Interviewer: The target is a GrpB family protein from Vibrio.

Target sequence: MKLGLANHKVDVVKHDPAWRQEFVRCRSELALMTEIPLTQIEHIGSTAIMNMPAKPIIDMVLGIEHFPHVSPKLIDALKSVGFLRLKVEKQDEIVFAKFTDDSYQVKTHYLHITQYQGQLWRDWIQFRDRLNGSAELRSEYLTLKFSLVEQAEITIEKYTDAKAEFVKKTISI

Starting binder: MDVDNVSDEELERLASGIEDRARRFLEENGEDSEELYSAVLDVFLNDLFGFGEFRSSPTSEDFLEAARSLSPSEIEDLR

All structures and binding effects here are computed, not measured.

The first round makes E10->D + F51->G in the binder. What happens?

Designer: The modelled interface improves, and this becomes the incumbent. Helix position 10 only grazes target F146 either way. Loop residue F51 gives up a largely hydrophobic patch around target W124 and F127, which binder F54 now covers, while G51 hydrogen-bonds through its backbone to target D59 and W124. Glycine may let the loop settle closer, though neither substitution is tested alone.

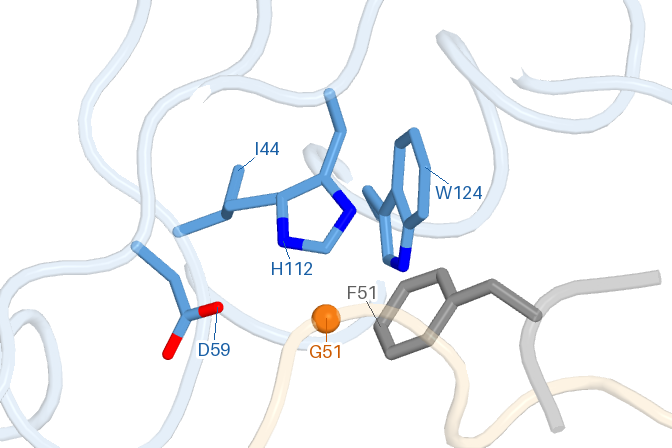
F51->G near target D59 and W124, with the old binder overlaid on the new pose: old side chain gray, new orange, target residues blue. Only one of the repeated predictions is pictured each time, with dashes for its possible hydrogen bonds; the description keeps to bonds found in a majority of the models.

Interviewer: What about M1->V + P58->L + E76->L?

Designer: The modelled interface holds steady, so the incumbent stays. In the binder's loops, V1 still touches target L142 and F146, L58 keeps the backbone bond to target T160, and L76 keeps the one to target R85. The lost salt bridge to R85 appears dispensable.

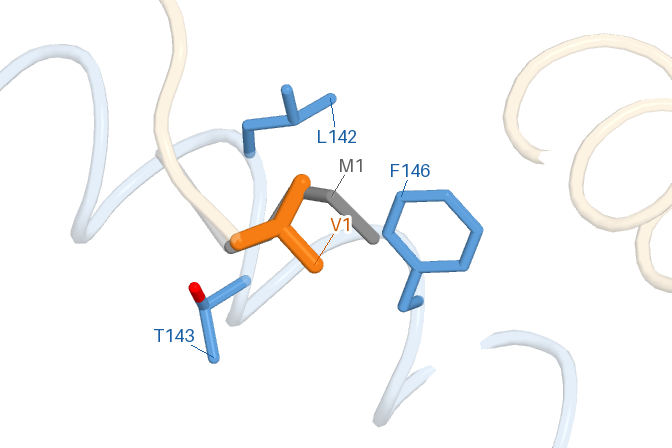
M1->V beside target L142, T143 and F146.

Interviewer: And P58->F + E74->Y + E76->S?

Designer: Again the modelled interface is essentially unchanged, and nothing carries forward. F58 retains the bond to target T160, but positions 74 and 76 lose their backbone pairing with target K87 and R85, and their salt bridges. New contacts, such as binder E53 against target F127, may compensate.

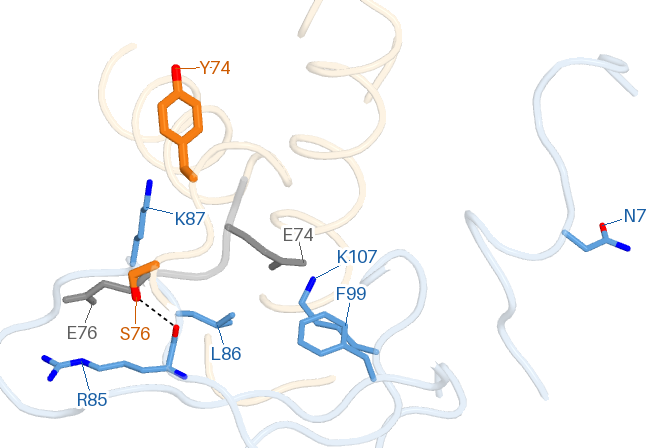
E74->Y + E76->S near target R85, K87 and K107.

Interviewer: How does D10->W + D42->N + F49->H fare?

Designer: The modelled interface deteriorates sharply. W10 gains packing on target F146, V149 and E150, and position 42 has little contact to lose. But F49, in the second helix, lies against target V12, A54, K55 and K145 and pairs its backbone with target S46. The more polar histidine holds none of this, making it the likeliest cause.

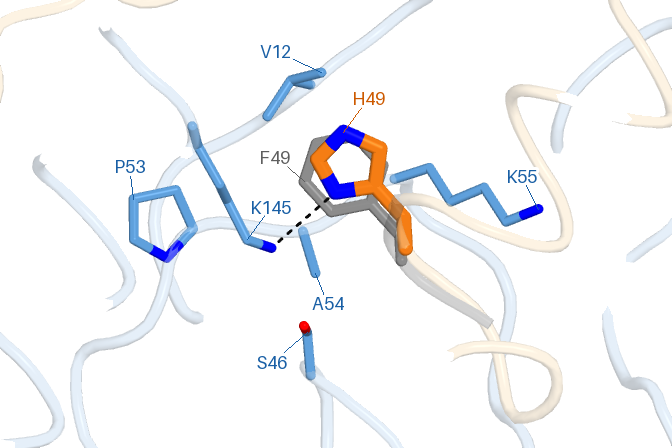
F49->H among target V12, S46, K55 and K145.

Interviewer: Next, V3->P + F54->V + S73->G?

Designer: These loop substitutions improve the modelled interface, giving a new incumbent. P3 trades a backbone bond to target S139 for packing there and keeps target N51, M52, R138 and L142; its ring may stiffen the tail. V54 still covers target W124 and F127, while G73 preserves the backbone bond to target K87. Binder E53 also gains a bond to target S46. The credit cannot be divided.

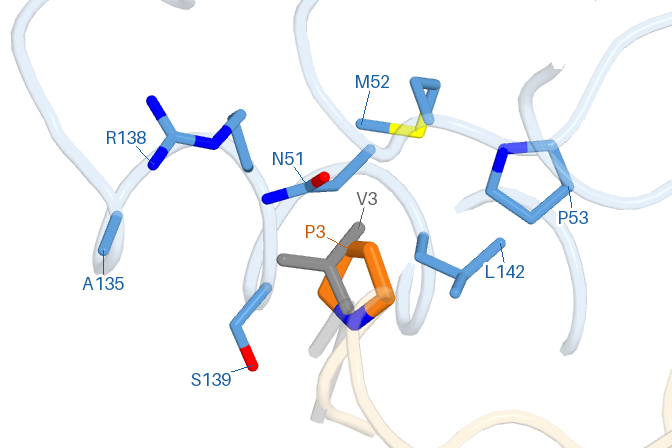
V3->P beside target M52, R138, S139 and L142.

Interviewer: What follows from E74->D + I75->R?

Designer: A large deterioration of the modelled interface. The shorter D74 loses the backbone pairing with target K87 and the salt bridge to target K107. I75 rests on hydrophobic target L84, F99 and Y104, whereas charged arginine keeps only Y104. Since similar losses at 74 are tolerated in round three, I suspect position 75.

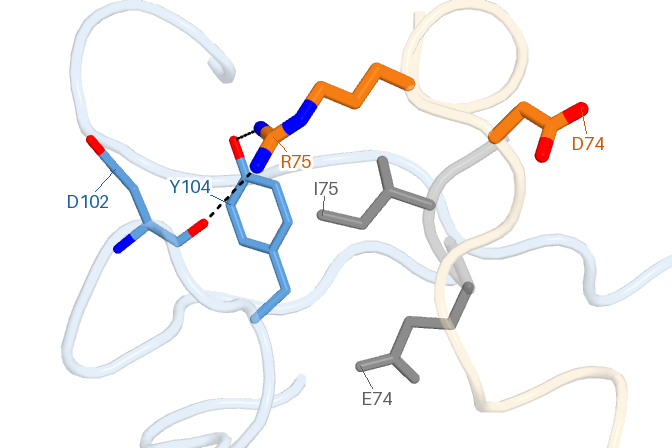
E74->D + I75->R near target D102 and Y104, with the old binder overlaid on the new pose.

Interviewer: Take P3->Y + R21->V + S60->M.

Designer: The modelled interface deteriorates. Y3 loses target N51 and M52, and binder M1 loses its bonds to target S139 and T143, suggesting that the bulky ring displaces the tail. In the helices, V21 gains target I156, while position 60 goes from marginal contact to none.

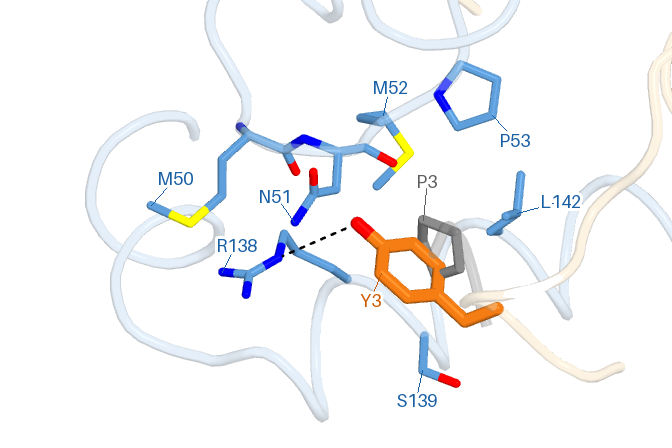
P3->Y near target N51, M52 and L142.

Interviewer: What does P3->R + D47->P do?

Designer: The pose shifts and the modelled interface deteriorates badly. D47, in the second helix, hydrogen-bonds to target Y159 and pairs with positively charged target K163. Proline does neither and may distort the helix. R3 also abandons target N51, M52 and R138, so both substitutions could contribute.

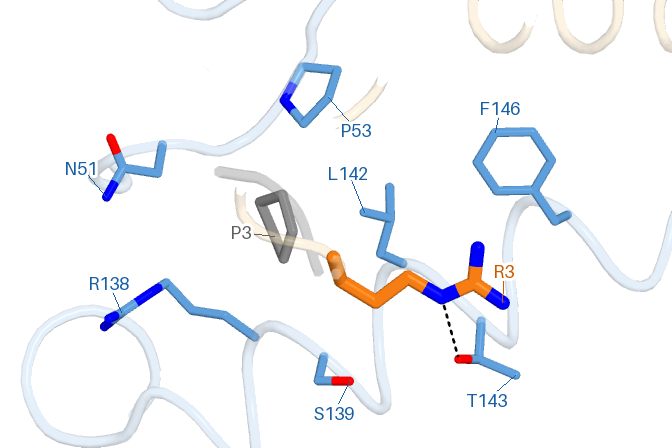
P3->R near target R138, L142 and T143.

Interviewer: And D4->W + F49->M + R55->M?

Designer: Here the modelled interface deteriorates. W4 loses the tail's hydrogen bond to target N51. M49 retains much of the hydrophobic packing, but its backbone pairs with target K55 instead of S46. Uncharged M55 forfeits the loop's salt bridges to target D92 and E93.

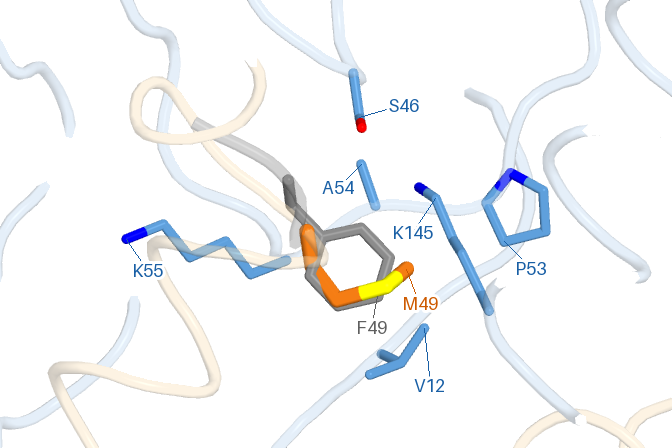
F49->M among target V12, S46, A54 and K55.

Interviewer: Now E19->L + D42->E + P58->E?

Designer: The modelled interface improves, and this takes over as incumbent. L19, in the first helix, offers target V10 a more hydrophobic partner. Where D42 has drifted to a marginal contact, the longer E42 reaches target K107 with a salt bridge and Y110 with a hydrogen bond. E58 adds a salt bridge to target K90. Any of these could help.

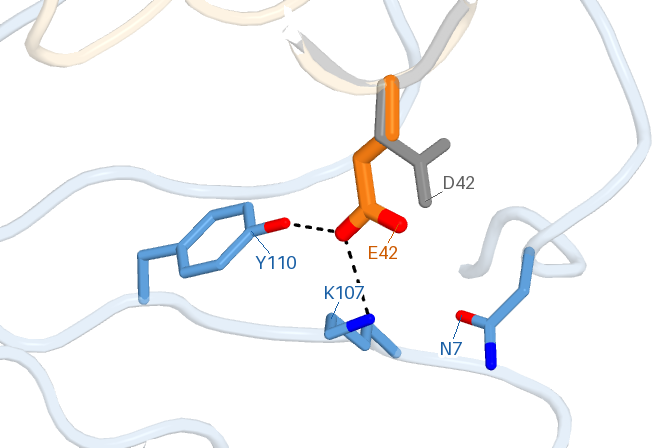
D42->E beside target N7, K107 and Y110.

Interviewer: How about L11->S + D47->E + F49->M?

Designer: The modelled interface deteriorates severely. S11, in the first helix, bonds to the backbone of target K14 but loses leucine's packing on K14 and P53. E47 keeps the salt bridge to target K163 but misses Y159, and M49 loses target K55 and K145. Preserving charge or hydrophobicity seems insufficient without the matching shape.

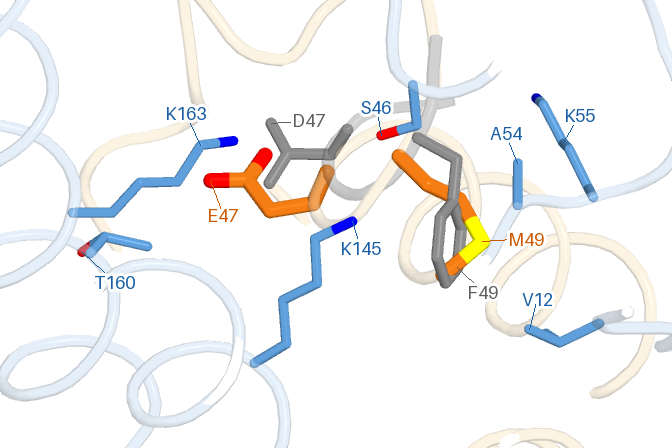
D47->E + F49->M near target V12, S46 and K163.

Interviewer: Then E58->Q + E76->F?

Designer: The modelled interface is about level, and the incumbent remains. Q58 drops the salt bridge to target K90, so that pairing probably matters little. F76 keeps glutamate's packing on target R85 and K87 and its backbone bond to R85.

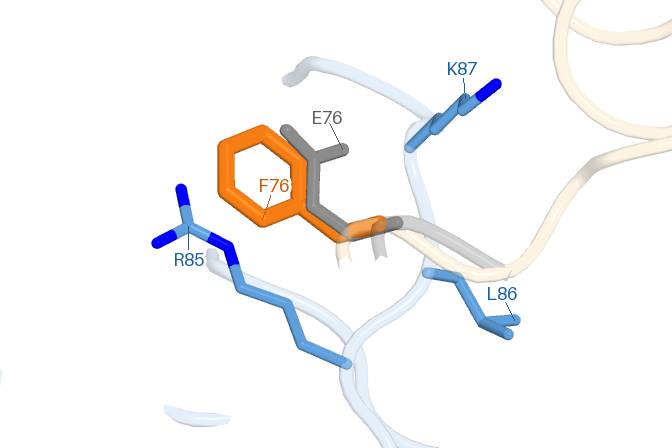
E76->F against target R85, L86 and K87.

Interviewer: What comes of D8->L + L11->P + R55->N?

Designer: A deterioration of the modelled interface. L8 cannot form the salt bridge to target K14, and P11 loses target P53 and may strain the helix. N55 hydrogen-bonds to target E93, but that may not replace arginine's charge pairing with D92 and E93.

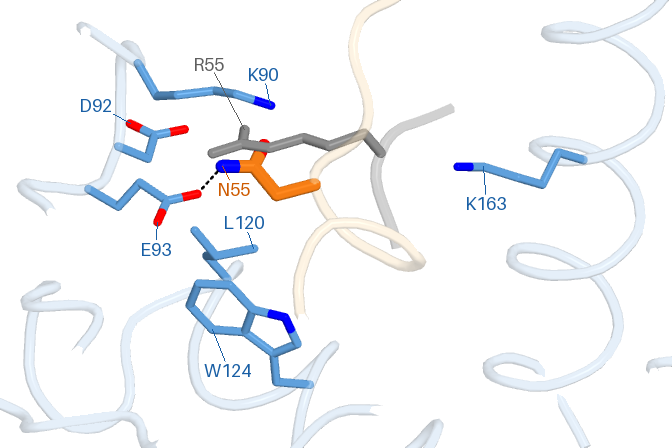
R55->N near target K90, D92 and E93.

Interviewer: Consider L11->G + L70->K + L78->M.

Designer: The modelled interface deteriorates as hydrophobic contacts disappear. With no side chain, G11 merely brushes target V12. K70, in the third helix, leaves target V88, and M78, in the terminal loop, leaves target Y104. Their separate costs are unknown.

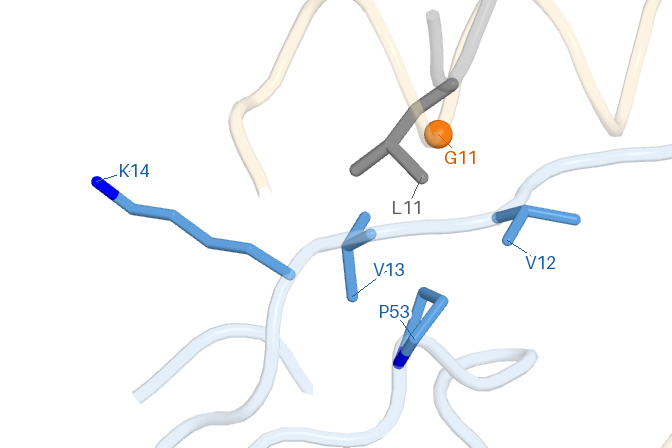
L11->G opposite target V12, V13, K14 and P53.

Interviewer: What about L11->F + R13->Y?

Designer: The modelled interface deteriorates greatly. F11 touches the same target residues as leucine, and Y13 still lies on target F146 and E150. The salt bridges from binder 13 to target E150 and binder D8 to target K14 vanish, but the contacts only partly explain so large a drop.

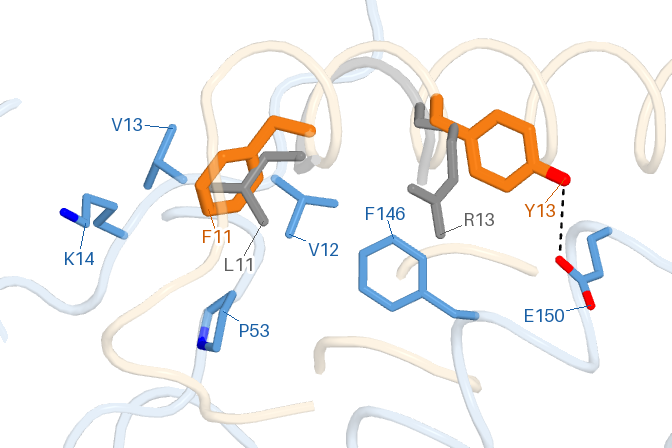
L11->F + R13->Y near target V12, K14, F146 and E150.

Interviewer: And E42->D + G50->S + L78->M?

Designer: There is a steep deterioration in the modelled interface. D42 turns to target H8, giving up K107 and Y110, while M78 keeps target Y104. Position 50 makes little contact either way, but serine might crowd the adjoining loop. Aspartate at 42 is present in earlier incumbents, so it may not explain everything.

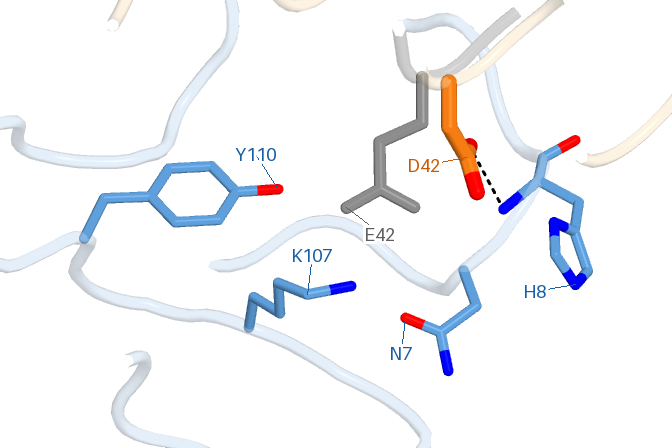
E42->D near target H8, K107 and Y110.

Interviewer: What happens with D10->E + S38->P + E76->Q?

Designer: The modelled interface deteriorates drastically, and no reliable pose emerges, so new contacts cannot be read. E10 restores the starting residue, and position 76 accepts varied side chains. I therefore suspect proline disrupts the second helix where S38 meets target H8.

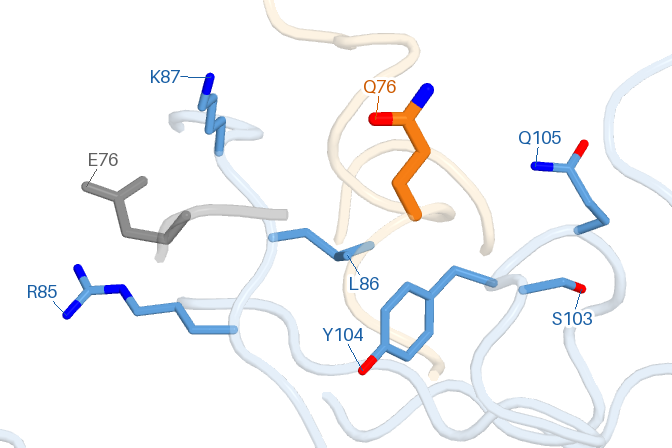
E76->Q near target R85 and K87, with the variant overlaid on the earlier design's pose.

Interviewer: Which design comes out best overall?

Designer: The incumbent from round ten, carrying V3->P + E10->D + E19->L + D42->E + F51->G + F54->V + P58->E + S73->G. Its modelled interface is confidently predicted and greatly improved over the start.

Final binder: MDPDNVSDEDLERLASGILDRARRFLEENGEDSEELYSAVLEVFLNDLFGGGEVRSSETSEDFLEAARSLSPGEIEDLR

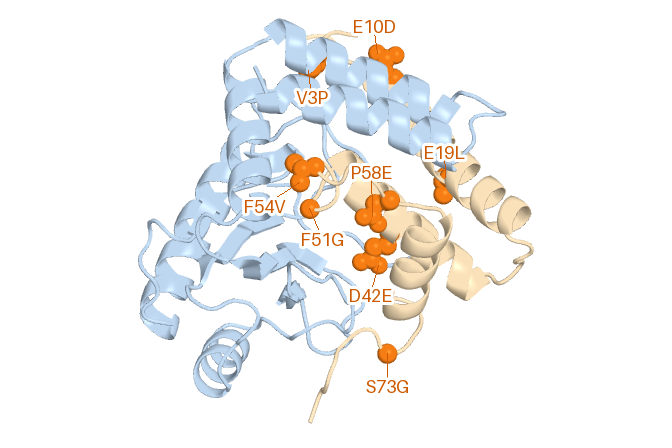
The whole final complex, with the target pale blue, the binder pale orange and side chains that differ from the start as orange spheres.

Interviewer: What does this target want from a binder?

Designer: Because substitutions come in groups, individual preferences are inferences. The predictions favor well-fitted hydrophobic side chains: binder F49 against target V12, A54 and K55, binder L11 on target V12 to K14 and P53, and binder I75 on target L84, F99 and Y104. They also favor a compact residue at binder 3 beside target M52, glycine at 51 near target D59, and a hydrophobic residue at 54 over target W124 and F127.

Around these, they favor complementary charges of suitable length: binder D47 with target K163, E42 with target K107, R55 with target D92 and E93, R13 with target E150, and D8 with target K14. Binder positions 58 and 76 look tolerant.

They disfavor proline at binder helix positions 11, 38 and 47, bulk at 3, a charge at 75, and the replacements tried for L11 and F49, even the hydrophobic ones.